The target is the sporulation-specific cell division protein SsgB from Streptomyces.

Target sequence: MHYHVDQTLHMELVLPSGKRLAVPTRLHYATQDPFAAIIVFQTGTVHQVSWALARDTLTEGLNRPTGQGNVHVWPVGSGPDAELNLALSSPHGTAWLTAPLPVVAQWLGRTYHLVPAGQEVSGLDMDAELSRLLDGAA

Starting binder sequence: MKSLREILREIASGEADEEDIRELRAALSKHKNDNVFRSKILVAIRGYRAHGLEDWASLYEVLLKLLEEEEEEEEQ

All structures and binding effects described here come from computation, not experiment.

## Design 1: A27K and E71I

Carrying A27K and E71I, the binder is predicted to bind better than the starting design. In helix 2, lysine forms a salt bridge with target D135, where alanine had no steady contact. Position 71 in helix 4 stays off the interface, so the bridge is the likelier cause, though neither mutation is tested alone. Both enter the template, the best design so far, on which each new design is built.

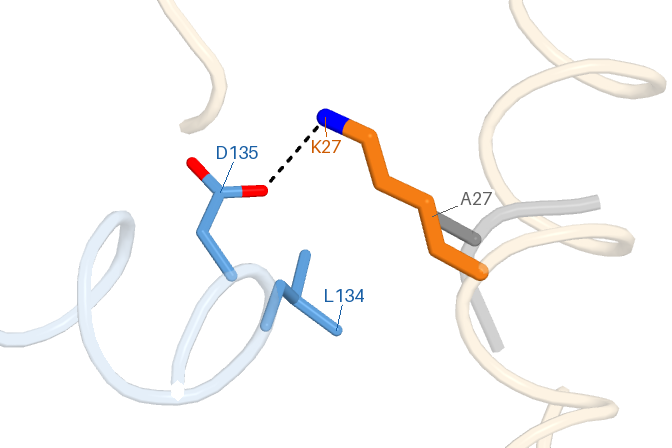
A27K beside target L134 and D135, with the old side chain gray, the new one orange and target residues blue. The close-ups each come from a single predicted structure, whose polar contacts are dashed; the text counts only contacts that most of the models share.

## Design 2: V36L and R46H

With V36L and R46H, both in helix 3, the modelled complex appears more stable than the template. Valine packs against target S50 and W51; the longer leucine also reaches I38 and A52. Histidine trades arginine's salt bridge with target D56 for hydrogen bonds to D56 and Q68, plus packing that includes A54. Either could account for the gain, and both join the template.

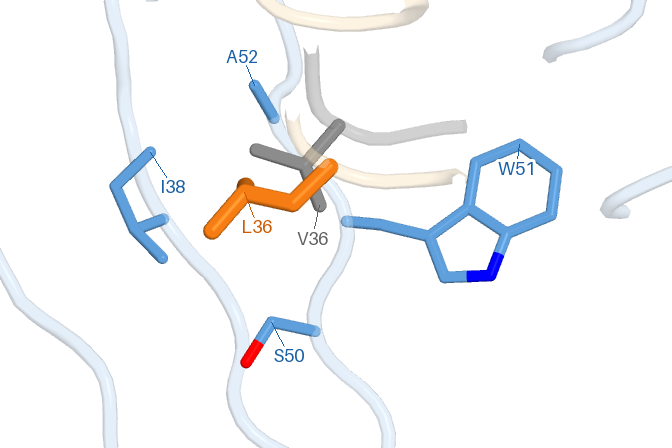
V36L with target I38, S50, W51 and A52.

## Design 3: G47M

After G47M, the predicted affinity is lower. The helix 3 glycine only grazes target F35, whereas methionine packs against F35, A54 and D56. However, binder H46 loses its packing on target D56, and binder H51 its hydrogen bond to target E120, suggesting that the bulk displaces its neighbors. Glycine stays.

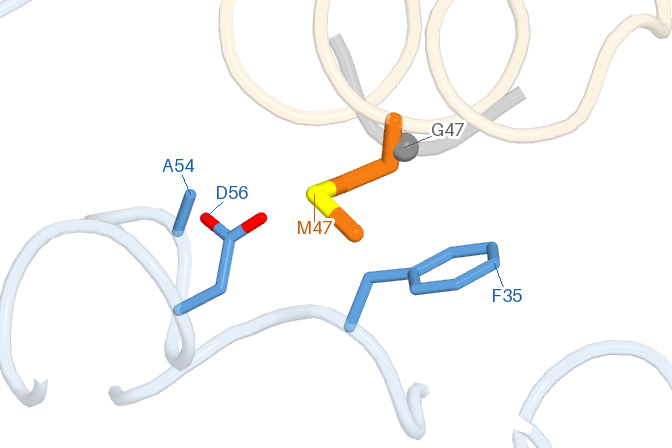
G47M with target F35, A54 and D56.

## Design 4: A44S and H46K

Adding A44S and H46K is expected to leave binding about the same. Serine, like alanine, just brushes target F35. Lysine gives up histidine's contact with target Q68 but forms a salt bridge with D56, plausibly an even trade. Neither is kept.

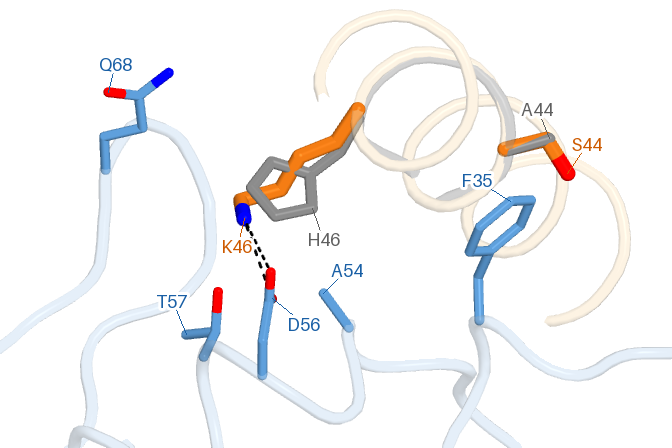
H46K and A44S with target F35, A54, D56, T57 and Q68.

## Design 5: L4A

Carrying L4A, the binder is predicted to bind much like the template. In helix 1, leucine packs against target L130 and L134, while alanine reaches only L130. The extra hydrophobic bulk seems to contribute little here. The template is unchanged.

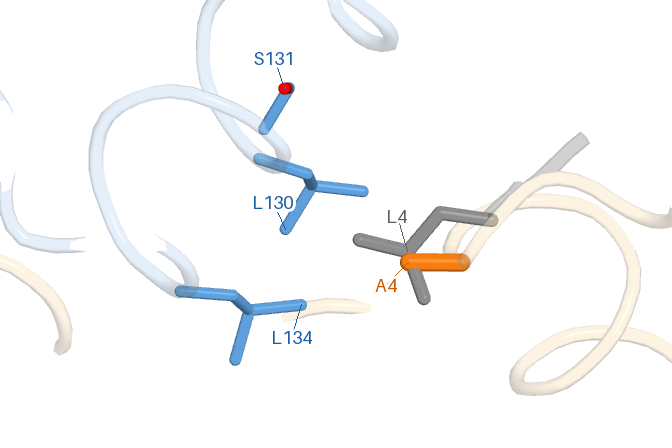
L4A with target L130, S131 and L134.

## Design 6: L36V and G47A

With L36V and G47A, the modelled complex appears less stable. Returning to valine keeps target S50 but gives up I38, W51 and A52. Alanine packs against target F35, and binder H51 loses contact with target E120. Lost packing at 36 and crowding at 47 are both plausible causes, and the pair is dropped.

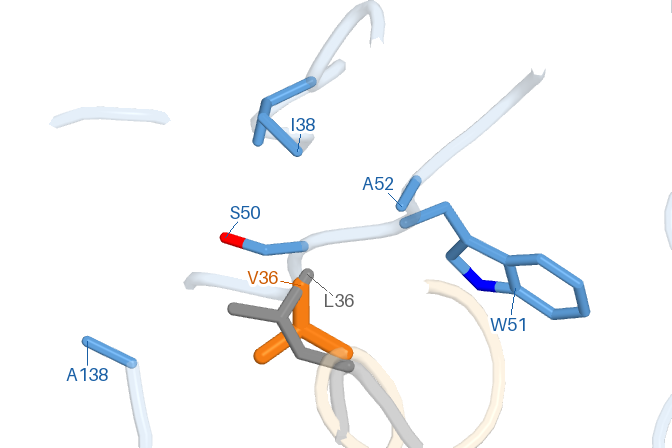
L36V with target I38, S50, W51, A52 and A138.

## Design 7: K40L and V43S

After K40L and V43S in helix 3, the computed affinity falls. Leucine keeps target L133, adds D33, I38 and A52, and removes a positive charge near R132. Valine covers a hydrophobic patch of target F35, A36, A52, L53 and A54, of which the small, polar serine retains only A36. That loss probably outweighs any benefit at 40. Neither is kept.

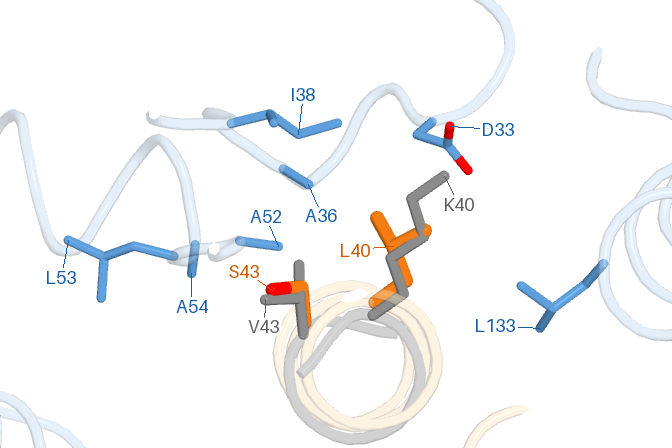
V43S and K40L with target D33, A36, I38, A52, L53, A54 and L133.

## Design 8: H46Q

Adding H46Q should make little difference to predicted binding. Glutamine replaces histidine's contacts with target A54, D56 and Q68 with a hydrogen bond to T57. This polar patch seems to accept several kinds of partner. Histidine stays.

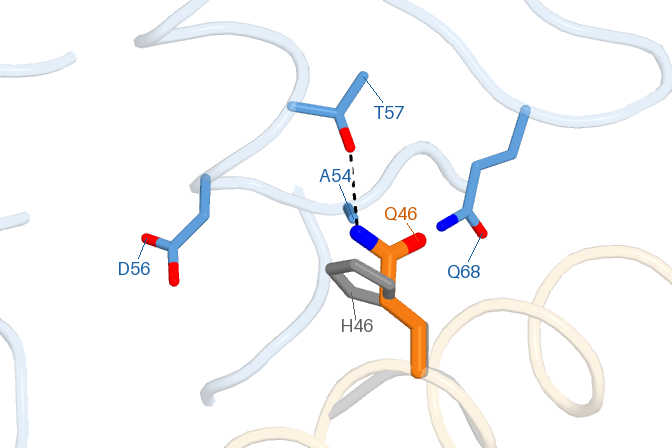
H46Q with target A54, D56, T57 and Q68.

## Design 9: L28I and V43I

Carrying L28I and V43I, the binder is expected to bind about as well as the template. Position 28 in helix 2 only skims target L134 with either residue. At 43, isoleucine is β-branched like valine and covers the same target patch, including F35. The template stands.

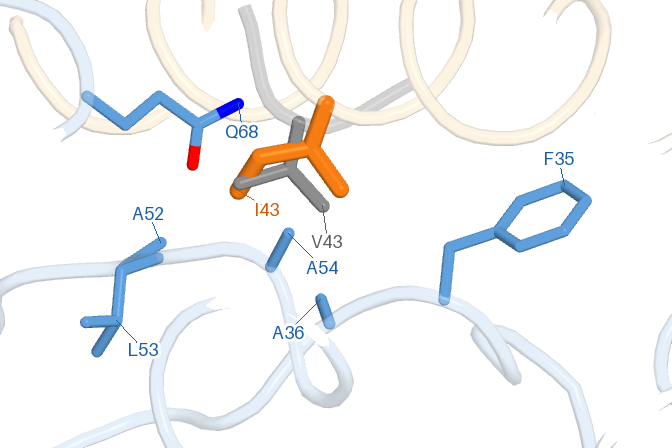
V43I with target F35, A36, A52, L53, A54 and Q68.

## Design 10: V43L

With V43L, the predicted complex appears less stable. Leucine keeps most of valine's patch but misses target F35. Binder N35 and L36 also lose target W51, and L36 loses I38. Since isoleucine is the same size and is tolerated, the problem is probably shape. Valine stays.

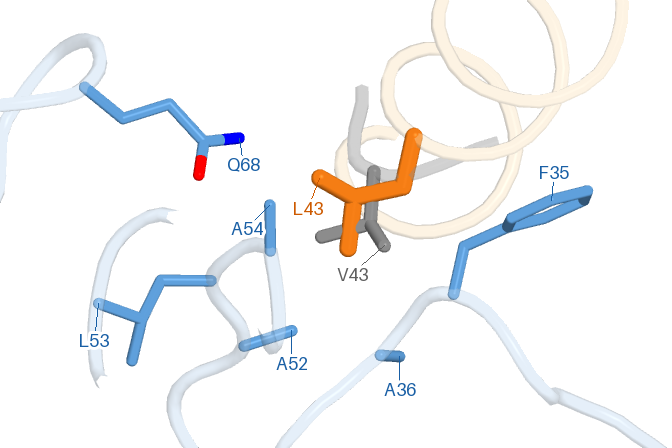
V43L with target F35, A36, A52, L53, A54 and Q68.

## Design 11: S39M

After S39M, the modelled affinity is about the same. The helix 3 serine packs against target A52 and hydrogen-bonds to its backbone. Methionine loses that bond but packs against both A52 and W51, while binder N35 loses W51. These changes may cancel, and serine stays.

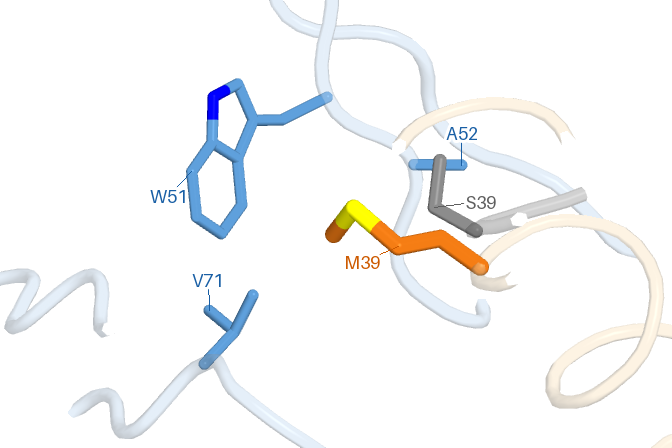
S39M with target W51, A52 and V71.

## Design 12: L4I and F37K

Adding L4I and F37K is predicted to weaken binding. Isoleucine preserves the contacts with target L130 and L134. In helix 3, phenylalanine packs against target L133 and L134; lysine keeps L133 and hydrogen-bonds to its backbone but loses L134, as does binder L63. Replacing an aromatic ring with a charge beside these leucines is the likelier cause. Both are dropped.

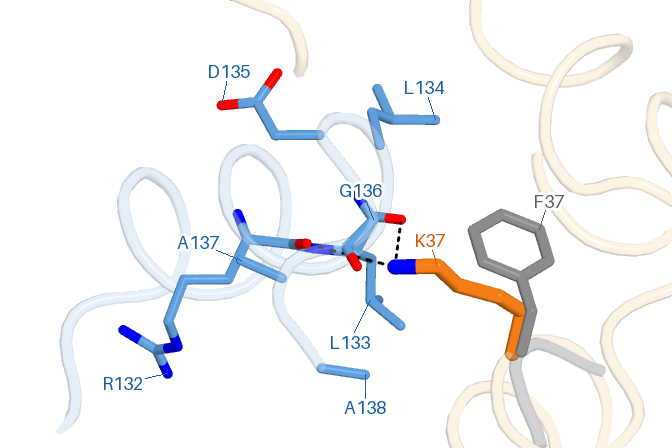
F37K with target R132 through A138.

## Design 13: N35E and V43K

Carrying N35E and V43K, the binder is predicted to bind far worse. In the template, N35 in helix 3 packs against target W51 and hydrogen-bonds to the S50 backbone, while V43 covers the hydrophobic patch. The variant cannot be placed reliably, so its contacts are unknown. Burying lysine's charge is a likely cost, though the glutamate may contribute. Neither is kept.

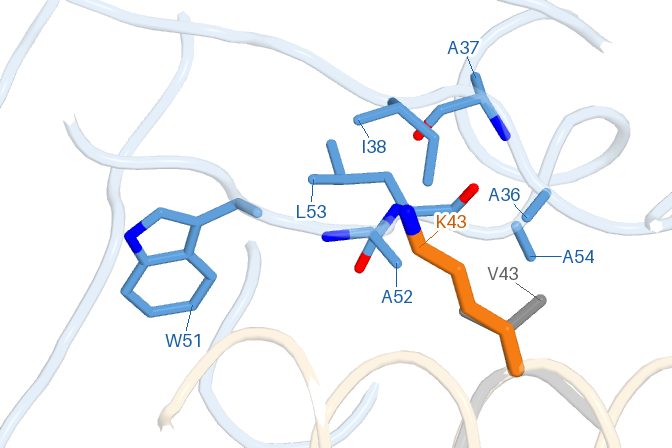
V43K laid onto the template's pose, with target A36, A37, I38 and W51 through A54.

## Design 14: H51A and W56E

With H51A and W56E, the modelled complex appears about as stable as the template. In helix 3, histidine packs against target F35, E120 and V121 and hydrogen-bonds to E120; alanine merely grazes V121. In helix 4, glutamate keeps target M126 but loses tryptophan's D127 and L130. New contacts, including binder Y48 to target E129, may compensate, but do not clearly explain the tolerance. The template stands.

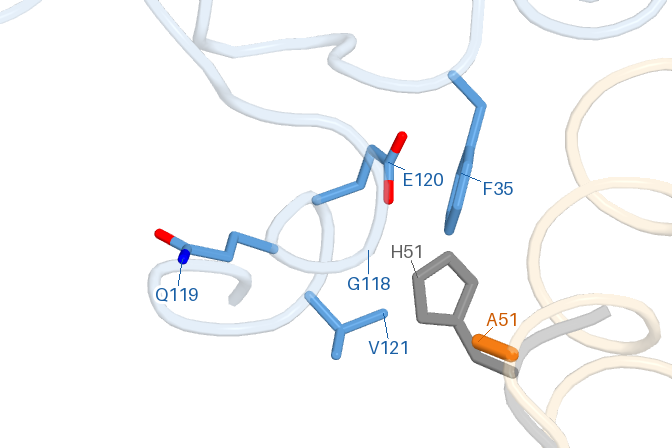
H51A with target F35 and G118 through V121.

## Design 15: L4N

After L4N, the predicted affinity is higher. Asparagine retains leucine's packing against target L130 and L134 and adds hydrogen bonds to S131 and D135. Its amide seems to suit this boundary between hydrophobic and polar residues, making bonds that leucine, alanine and isoleucine cannot. L4N joins the template.

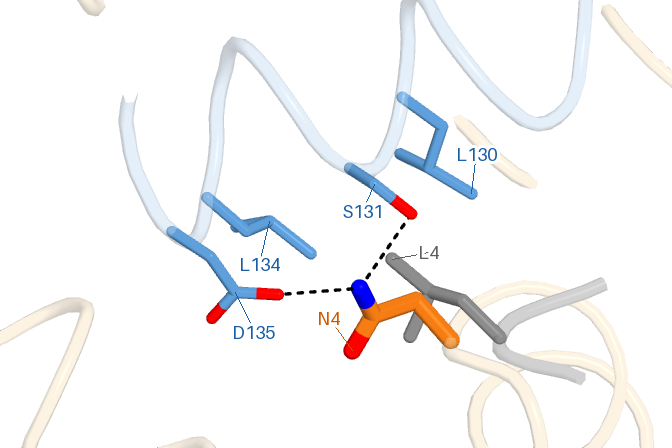
L4N with target L130, S131, L134 and D135.

## Design 16: N33D

Adding N33D is expected to leave binding essentially unchanged. The loop asparagine has only marginal contact with target H92, and aspartate has no steady partner, so little seems to depend on this position. Asparagine stays.

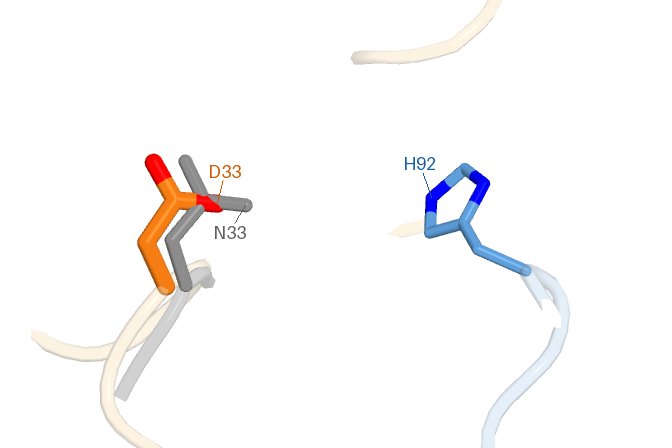
N33D with target H92.

## Design 17: N35L and L42E

Carrying N35L and L42E, the binder is predicted to bind like the template. Leucine at 35 packs against target W51, as asparagine does. Position 42 in helix 3 hardly reaches target N70 with either residue, which may be why a charge is tolerated. Neither is kept.

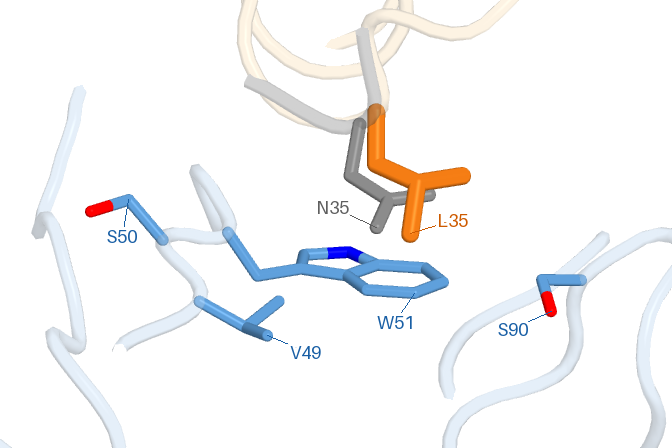
N35L with target V49, S50, W51 and S90.

## Design 18: R5L and G47A

With R5L and G47A, the modelled complex appears far less stable. In helix 1, leucine packs against target D127 and L130 but forfeits arginine's salt bridge with D127. Alanine again meets target F35, and binder H51 again loses target E120. The lost bridge probably adds to crowding at 47, though the two are not separated. Both are dropped.

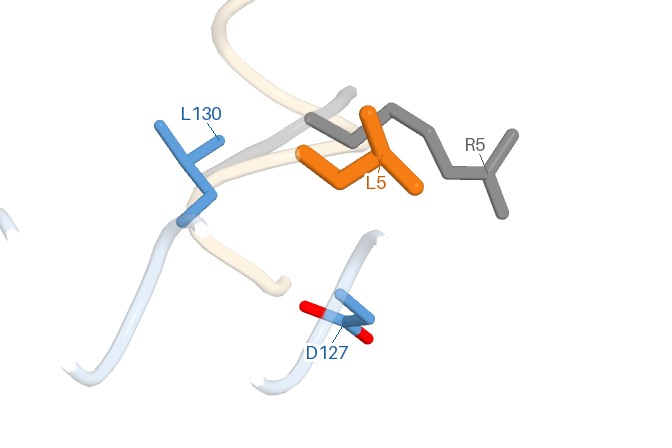
R5L with target D127 and L130.

## What SsgB wants from a binder

Design 15 is the best overall, and is predicted to bind far better than the start. It carries L4N, A27K, V36L, R46H and E71I.

Final binder sequence: MKSNREILREIASGEADEEDIRELRAKLSKHKNDNLFRSKILVAIHGYRAHGLEDWASLYEVLLKLLEEEIEEEEQ

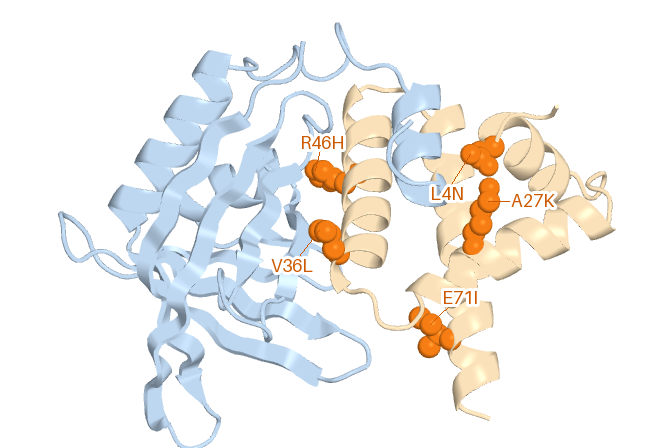
The final complex, with the target pale blue, the binder pale orange and side chains that differ from the start as orange spheres.

The predictions favor close hydrophobic packing from helix 3. Binder position 43 suits valine or isoleucine against target F35, A36 and A52 through A54, and position 36 appears to suit leucine against target I38 and S50 through A52. Glycine is preferred at 47, since every design with a larger residue there fares worse.

The target's helical leucines form a second hydrophobic surface. Binder F37 and K40 meet L133, L8 and Y60 meet L130, and L24 and L63 meet L134, though most of these are never varied. Along its edge, the predictions favor polar partners: binder N4 for target S131 and D135 and, on evidence from paired mutations, binder K27 for target D135 and binder R5 for target D127.

Binder position 46 accepts histidine, lysine or glutamine, and positions 33, 35, 39, 42, 51 and 56 each tolerate a substitution. The changes to avoid are leucine at 43 and bulk at 47, and probably also serine or lysine at 43, lysine at 37 and loss of arginine at 5.